# Tuning an antibody against a Nocardioides DUF2505 protein

Target sequence: MLWSDDLPSDMMSAMKFHKEIRFTGDLDTVFAMLTDKAFREKVAETAGADTWQVTVEERGDGVQAVVDTSQSTAGFPGPAVKVLGSHFDIHQEEDWTSRTEGTMLVTIPGKPGTVRGTVTLRQDGSEVVQTIDADIKVSIPLVGGKIEKLIGSAVGSVLKTQQSVGADWLAG

Starting antibody Fv: VH: EVQLQQSGAELVRPGASVKLSCTASGFTITSYEMHWVKQRPEQGLEWIGRIDPKDGDIRYAPKFQDKATITADTSSNTAYLQLSSLTSEDTAVYYCTREYVGPQFYLDYWGQGTTLTVSS VL: DIQMTQTTSSLSASLGDRVTISCRASQDILDILNWYQQKPDGTVKLLIYYANHLESGVPSRFSGSGSGTDYSLTISNLEQEDIATYFCQQSLWYPYTFGGGTKLEIK

Predicted structure:
């Protein structure tokens, strides 16, 4: 098996990730934006994806958003290029069980590494706060933790892009 | 036994081109990224670039983008460095070295070096 | 580009001494810092990878330390065969970059 290591599973701990981003508006409007296919396509494009496929489907009382992208590792740090190759795909699922609570999973097909956690919305005065609480896990001996830090920075950058695109979207 | 056998010393005139070779034995270069490093006399080491022979991905240091061409021939287990429009600043020892394609980020074996002298 | 600085270009020491060679990166390199030995005949070998991991076959008198931007290579109990130039190198960002080298001589 590839990099599957001989280390005990409890020594391959995940990195905790927490980020809040903010949008001016009310909760229903921001939720509608975050589950809008065109909005998610604009975020993917602005964040530098080469291709994207977005689906948004009602699932019982909730909404599922699925974002599949591909992109080049041009400009990535060397460790990321080694793990990902010259191009890679990202699969992202968000399952919102209400307008305020959802789960997220990000995977890279065929590669080690996951981002798994929750996404929540709350109204804070004139702003809506989107909170992401997730575990980032890369099961590679010696360097997995370093790669997890790089993933954390990348996820943070995408969230800043989402905030910026959202500000423009909401301002009309 | 791992070996990186580099081609012999070269004496060339300014303006010419040269192609240096690095032949691997004891391993298959498709399991490694092949790197090139320049060392001018009494100076430090400069990374030129590397190739992943499996998918052909090549990365160059910006300084060498228009000077160097890195290639690989998997059938002969050989990496190549071509240098064009040679000047006296290209006089140096050139090393090939390898880096495992997996999640390892260090240059674990080095060839013996090839001395290139550019002289009129 | 990440600049790697070895401020000491030449160092003289006696047999049996403990020698420390310093290396500083212009930004955090996440301990993806390697040390190489270049013998006078031009032979280059990996000594230490990821700041403090000893390569197979390298004598235990070699060790590495540091994190973030500041790193060092220590040679305990210096031996004649340790006459060489020592280079640090980062593999976090392309282009890979090397320190200027520290030439070690035995007096």
């Amino acid at each position: 098996m590839l990099w599957s290591d001989d280390l005990p599973s409890d020594m391959m701990s995940a990195m905790k990730f927490h980020k809040e981003i903010r949008f001016t508006g009310d909760l229903d409007t921001v939720f509608a934006m975050l589950t809008d296919k065109a909005f998610r396509e604009k975020v993917a494009e602005t964040a530098g994806a080469d291709t994207w496929q977005v689906t948004v489907e009602e699932r019982g009382d909730g909404v599922q958003a699925v974002v599949d992208t591909s992109q080049s590792t041009a400009g990535f740090p060397g460790p990321a290029v080694k793990v990902l190759g010259s191009h890679f795909d990202i699969h992202q699922e968000e399952d919102w069980t209400s307008r305020t609570e959802g789960t997220m999973l990000v995977t890279i097909p065929g590669k080690p590494g996951t981002v798994r956690g929750t996404v929540t919305l709350r109204q804070d005065g004139s702003e809506v706060v989107q909170t992401i609480d997730a575990d980032i896990k890369v099961s590679i001996p010696l360097v997995g933790g370093k790669i997890e830090k790089l993933i954390g920075s990348a996820v943070g950058s995408v969230l800043k892009t989402q905030q910026s695109v959202g500000a423009d979207w909401l301002a009309g | 036994e791992v070996q990186l056998q580099q081609s012999g010393a070269e004496l060339v005139r300014p303006g010419a081109s040269v192609k240096l070779s690095c032949t691997a034995s004891g391993f298959t270069i498709t399991s490694y990224e092949m790197h090139w490093v320049k060392q001018r006399p009494e100076q430090g080491l400069e990374w030129i670039g590397r190739i992943d022979p499996k998918d052909g991905d090549i990365r160059y240091a910006p300084k060498f983008q228009d000077k160097a061409t890195i290639t690989a021939d998997t059938s002969s287990n050989t990496a190549y460095l071509q240098l064009s429009s040679l000047t006296s600043e290209d006089t140096a020892v050139y090393y090939c070295t390898r880096e495992y394609v997996g999640p390892q980020f260090y240059l674990d074996y080095w060839g013996q070096g090839t001395t290139l002298t550019v002289s009129s | 580009d990440i600049q790697m600085t070895q401020t000491t270009s030449s160092l003289s020491a006696s047999l049996g001494d403990r020698v420390t060679i310093s290396c500083r990166a212009s930004q955090d390199i996440l301990d993806i810092l390697n040390w190489y030995q270049q013998k006078p005949d031009g032979t280059v070998k990996l000594l230490i990878y990821y700041a403090n991991h000893l390569e197979s076959g390298v004598p235990s008198r070699f060790s590495g330390s540091g994190s973030g931007t500041d790193y060092s290579l220590t040679i305990s109990n210096l031996e004649q065969e340790d006459i060489a130039t020592y280079f640090c190198q980062q593999s976090l960002w392309y282009p890979y970059t090397f320190g200027g080298g520290t030439k070690l001589e035995i007096k």

The target is a DUF2505 domain-containing protein from Nocardioides. The site combines two stretches of helix and loop: Thr73 to Ser86, which includes Pro79 and Lys82, and Ile140 to Leu150, which includes Leu142, Val143 and Lys146.

Antibody residues are marked HC (heavy chain) or LC (light chain) and numbered sequentially along each chain. Unmarked residues belong to the target. Every structure and binding change here is a computational prediction, with no measurement to confirm it.

## 1. HC 101, HC 102 and LC 30

The first mutant changes HC valine 101 to tyrosine, HC glycine 102 to methionine and LC leucine 30 to aspartate. HC Val101 grazes Lys82, and the HC Gly102 backbone hydrogen-bonds to it. LC Leu30 packs against Leu150 and makes a backbone hydrogen bond to Lys146.

Model output for the trio: impaired binding. No reliable pose emerges, and the three effects cannot be separated.

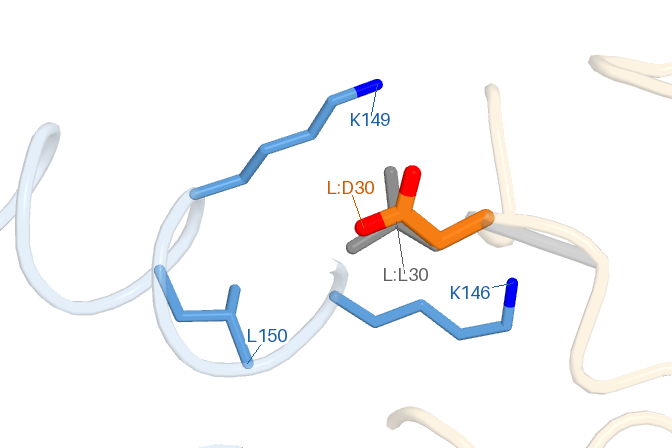
LC leucine 30 to aspartate, overlaid on the earlier pose near Lys146, Lys149 and Leu150, with the old side chain gray, the new one orange and target residues blue. Only one of the repeated predictions is pictured each time, with dashes for its possible hydrogen bonds; the text goes by what most predictions agree on, which may be fewer bonds.

## 2. LC 32

LC isoleucine 32, which rests against Lys146, changes to leucine.

Here, predicted binding stays about where it was. Leucine keeps the contact, as suits a similar hydrocarbon side chain, though HC Gly102 loses its hydrogen bond to Lys82. The starting design stays.

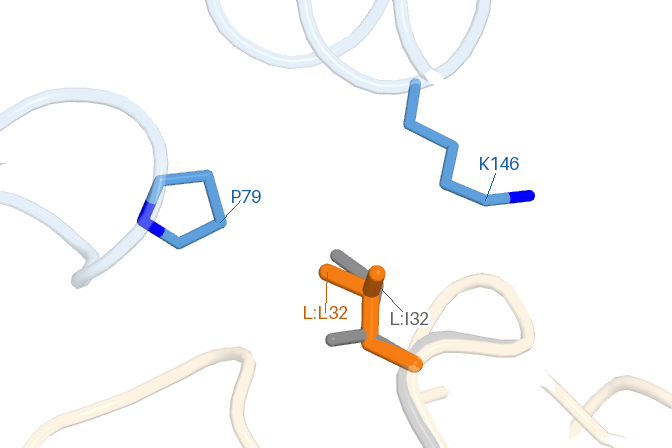
LC isoleucine 32 to leucine, with Pro79 and Lys146.

## 3. HC 100 and LC 53

This mutant changes HC tyrosine 100 to leucine and LC histidine 53 to tyrosine. HC Tyr100 hydrogen-bonds to Lys82 through its backbone, and LC His53 brushes Leu142.

In the model, the pair appears to compromise binding. The pose is too uncertain to show which substitution is responsible.

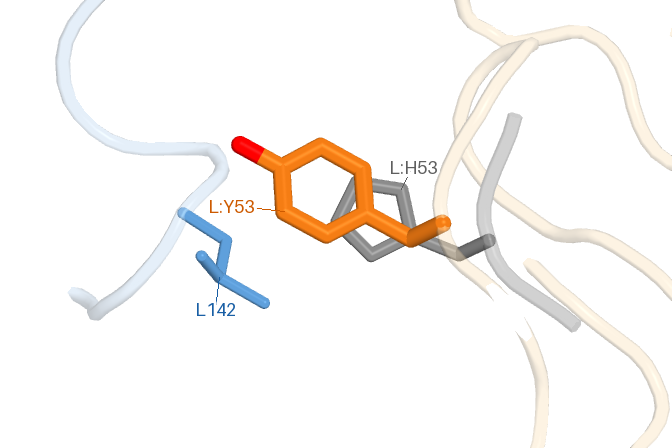
LC histidine 53 to tyrosine, with Leu142.

## 4. HC 33

HC glutamate 33, lying against Lys82, changes to asparagine.

The prediction is weaker binding, with no dependable pose. Asparagine is shorter and neutral, so it probably gives up a useful attraction to the positive lysine.

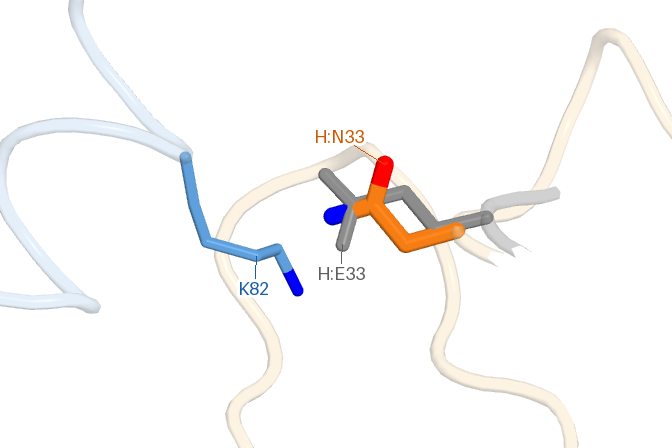
HC glutamate 33 to asparagine, with Lys82.

## 5. HC 99, HC 101 and HC 102

The substitutions are HC glutamate 99 to valine, HC valine 101 to phenylalanine and HC glycine 102 to glutamine. All three originals meet Lys82: by a salt bridge, a light touch and a backbone hydrogen bond, respectively.

For this combination, computed binding gets worse and the pose is unresolved. Valine cannot form the salt bridge, a plausible cost, but either neighboring substitution could contribute.

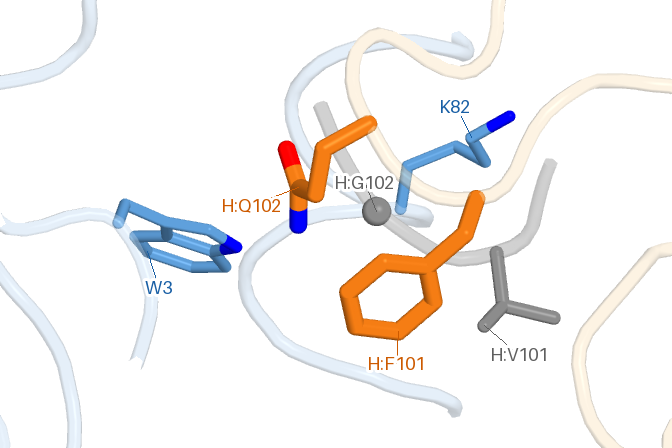
HC valine 101 to phenylalanine and HC glycine 102 to glutamine, overlaid on the earlier pose with Trp3 and Lys82.

## 6. HC 101

HC valine 101, at the edge of Lys82, changes to tyrosine on its own.

The substitution appears to weaken modelled binding, leaving no trustworthy pose. A bulky ring may disturb this part of CDR-H3, the third heavy-chain binding loop. That would fit mutants 1 and 5, which also have an aromatic residue here.

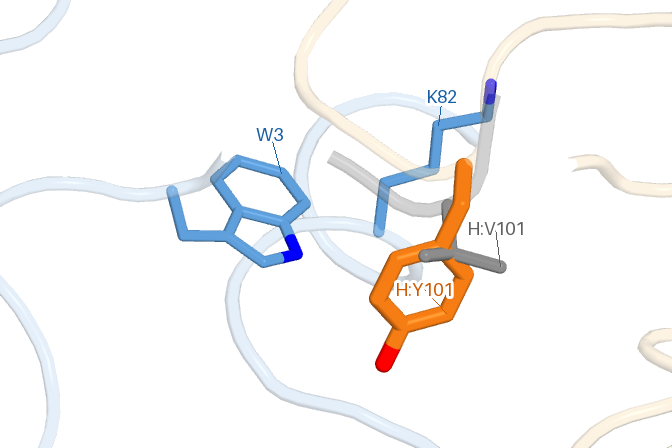
HC valine 101 to tyrosine, with Trp3 and Lys82.

## 7. HC 102

HC glycine 102, whose backbone bonds to Lys82, changes to glutamate.

Model output for this substitution: impaired binding. Without a credible pose, contacts offer no explanation, but an added acid near Lys82 is evidently not always favored.

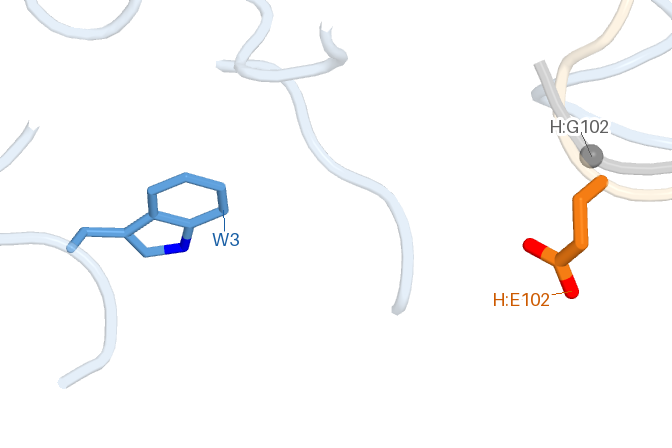
HC glycine 102 to glutamate, with Trp3.

## 8. HC 55, HC 105 and LC 91

This mutant changes HC aspartate 55 to glutamate, HC phenylalanine 105 to methionine and LC serine 91 to tyrosine. HC Phe105 packs against Pro79, Lys82 and Val143. HC Asp55 just reaches Ser86, and LC Ser91 just reaches Pro79.

With these three, predicted binding gets better, and the mutant becomes the best design so far. HC Glu55 makes two hydrogen bonds to Ser86, including its backbone, probably thanks to its extra length. HC Met105 keeps Pro79 and Lys82 but releases Val143, while LC Tyr91 skims Gly78 and Pro79.

Elsewhere, HC Glu33 gains a salt bridge to Lys82 and LC Ile32 meets Pro79. However, Lys82 loses its backbone bonds from HC Tyr100, HC Gly102 and HC Gln104, and sits near the like-charged HC Arg50. No single substitution can take the credit.

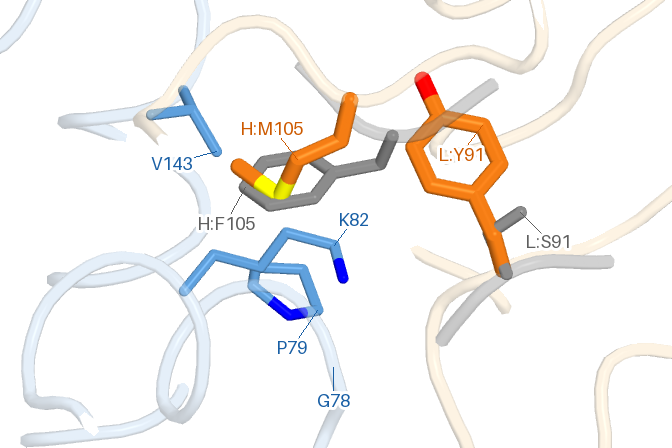
HC phenylalanine 105 to methionine and LC serine 91 to tyrosine, with Gly78, Pro79, Lys82 and Val143.

## 9. LC 50

LC tyrosine 50, packed against Leu142 and Val143, changes to isoleucine.

By the calculation, this appears to boost binding, and it is carried forward. Isoleucine retains only Leu142, so added contact does not explain the gain. A compact, nonpolar side chain may simply fit this greasy loop better.

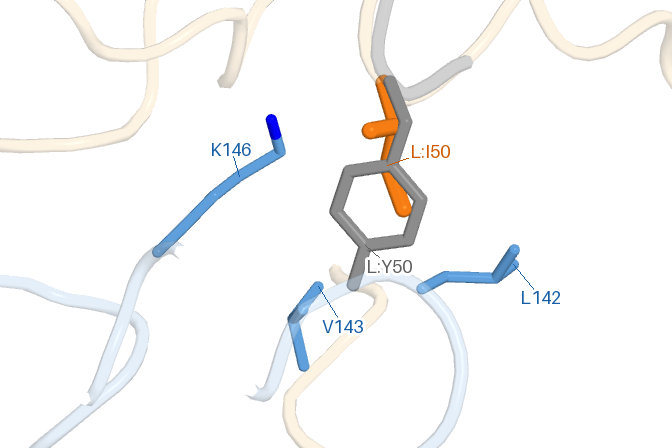
LC tyrosine 50 to isoleucine, with Leu142, Val143 and Lys146.

## 10. HC 59

HC arginine 59 changes to asparagine. The arginine hydrogen-bonds to Thr73, backbone included, and lies against Val81.

The prediction is severely impaired binding, and the model cannot settle on a pose. Asparagine is probably too short to supply both the hydrogen bonds and the packing.

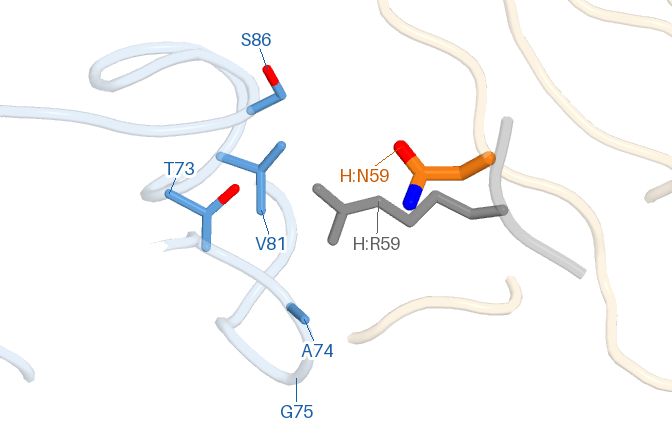
HC arginine 59 to asparagine, with Thr73, Ala74, Gly75, Val81 and Ser86.

## 11. HC 102

HC glycine 102, now only grazing Lys82, changes to tryptophan.

This time, computed binding stays roughly level, so glycine remains. The ring packs against Val83 and Ile140 without a clear net benefit. The position has room for bulk in this design, so mutant 7 may reflect charge or its different background more than size.

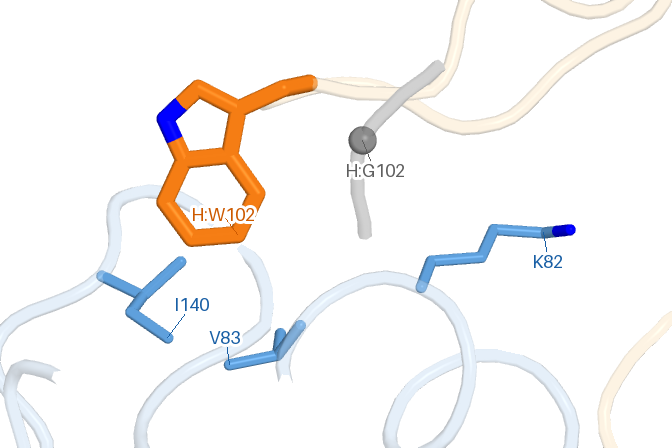
HC glycine 102 to tryptophan, with Lys82, Val83 and Ile140.

## 12. HC 35, HC 55 and LC 30

The substitutions are HC histidine 35 to phenylalanine, HC glutamate 55 to tyrosine and LC leucine 30 to glycine. HC His35 has no steady target contact. HC Glu55 lies along Gly85 and Ser86, bonding to the latter. LC Leu30 packs against Leu150, and its backbone bonds to Lys146.

In the model, the set appears to compromise binding badly, and no firm pose results. Losing the carboxylate at Ser86 and the packing at Leu150 could both matter, as could the new ring at HC 35.

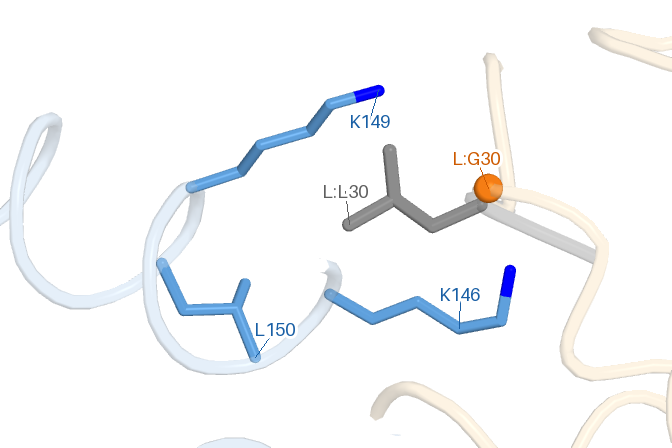
LC leucine 30 to glycine, overlaid on the earlier pose with Lys146, Lys149 and Leu150.

## 13. HC 105 and LC 53

This mutant changes HC methionine 105 to tryptophan and LC histidine 53 to tryptophan. HC Met105 touches Gly78, Pro79 and Lys82, while LC His53 now rests on Leu142.

Model output for the pair: impaired binding. HC Trp105 trades Gly78 for Val83 and Val143. LC Trp53 keeps Leu142, but LC Ile50 loses it. One or both large rings may crowd their neighbors.

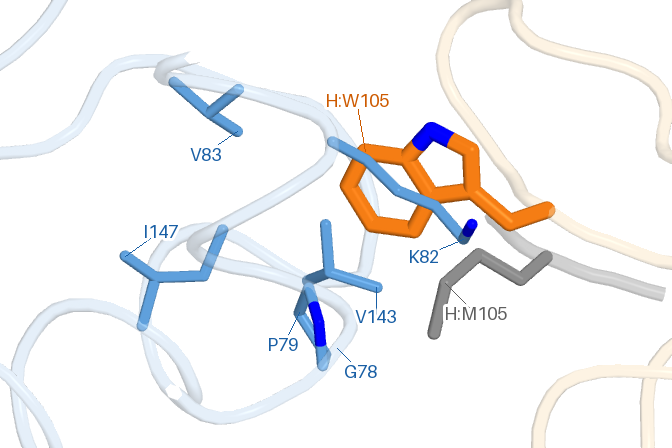
HC methionine 105 to tryptophan, with Gly78, Pro79, Lys82, Val83, Val143 and Ile147.

## 14. HC 52 and LC 31

HC aspartate 52 changes to asparagine, and LC aspartate 31 to glutamate. The first has no stable target contact, and the second forms a salt bridge with Lys146.

For these two, predicted binding gets better, and both are kept. HC Asn52 stays off the target, and LC Glu31 preserves the bridge. LC Tyr49 gains Leu142, while HC Glu55 and HC Arg59 each lose a hydrogen bond. The contacts do not clearly explain the improvement.

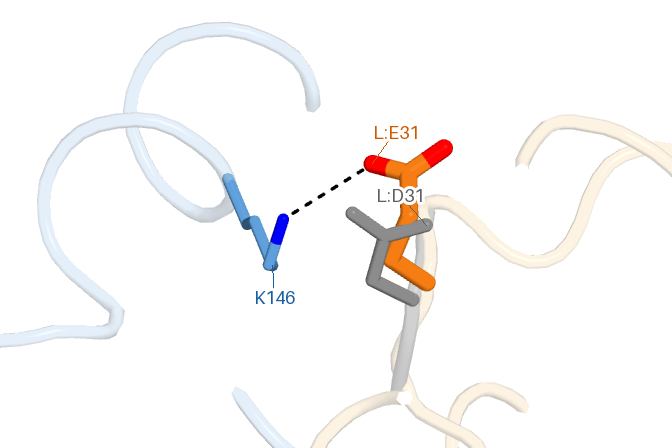
LC aspartate 31 to glutamate, with Lys146.

## 15. HC 99

HC glutamate 99, which packs against Lys82 and forms a salt bridge with it, changes to aspartate.

The substitution appears to boost computed binding, giving a new best design so far. The bridge survives without the packing, while HC Pro103 gains Val83 and HC Met105 gains Gly78. The shorter acid may let the loop settle closer.

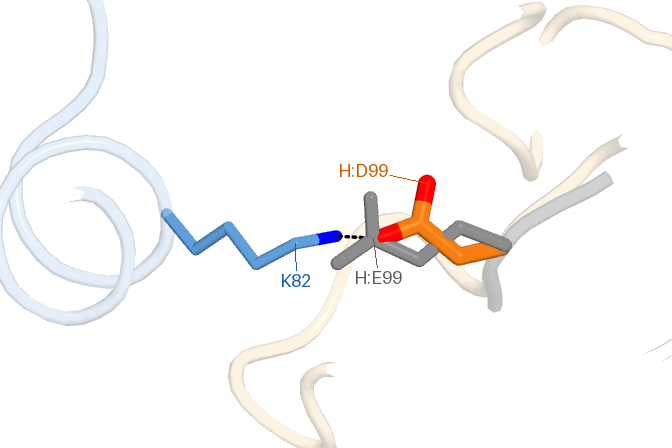
HC glutamate 99 to aspartate, with Lys82.

## 16. HC 31, HC 107 and LC 32

This mutant changes HC serine 31 to aspartate, HC leucine 107 to phenylalanine and LC isoleucine 32 to phenylalanine. Only LC Ile32 steadily touches the target, at Lys146.

The prediction is improved binding, and all three are kept. LC Phe32 spans Pro79 and Lys146, while the other two still make no steady contact. HC Arg59 regains its bond to the Thr73 backbone, and HC Gln104 its bond to Lys82. HC Met105 swaps Gly78 for Val143, and HC Pro103 releases Val83 and Val143. The ring linking both helices is a plausible contributor, though it is not tested alone.

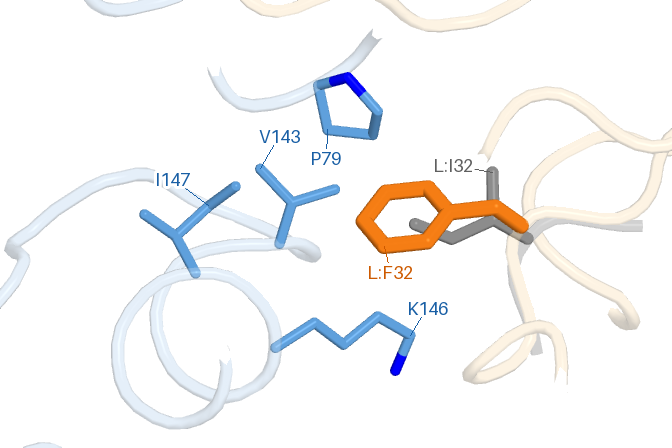
LC isoleucine 32 to phenylalanine, with Pro79, Val143, Lys146 and Ile147.

## The resulting design

Mutant 16 is the best overall, combining the substitutions of mutants 8, 9, 14, 15 and 16. It is predicted to bind far better than the start, with a confidently modelled interface.

Final sequence: VH: EVQLQQSGAELVRPGASVKLSCTASGFTITDYEMHWVKQRPEQGLEWIGRINPKEGDIRYAPKFQDKATITADTSSNTAYLQLSSLTSEDTAVYYCTRDYVGPQMYFDYWGQGTTLTVSS VL: DIQMTQTTSSLSASLGDRVTISCRASQDILEFLNWYQQKPDGTVKLLIYIANHLESGVPSRFSGSGSGTDYSLTISNLEQEDIATYFCQQYLWYPYTFGGGTKLEIK

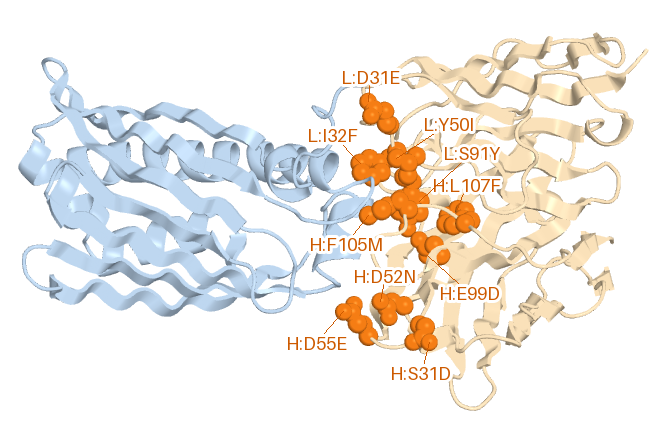
The final complex, with the target pale blue, the antibody pale orange and side chains that differ from the start as orange spheres.

## What this target wants

The predictions favor a binder built around Lys82, with salt bridges from HC Glu33 and the short HC Asp99, plus backbone hydrogen bonds from HC Tyr100, HC Gly102 and HC Gln104. Long polar side chains suit the flanks: HC Arg59 at Thr73, HC Glu55 at Ser86 and LC Glu31 at Lys146.

Nonpolar packing completes the favored interface. HC Met105 and LC Phe32 cover Pro79, LC Leu30 meets Leu150, and LC Trp93 lies on Phe76 and Pro77. At LC 50, isoleucine is preferred to tyrosine, and it ends up against Lys146.

The predictions most clearly disfavor shortening HC Arg59 to asparagine. They also disfavor asparagine at HC 33, tyrosine at HC 101, glutamate at HC 102, and tryptophans at HC 105 and LC 53 together. At this site, complementary charge and suitable reach appear to matter more than added bulk.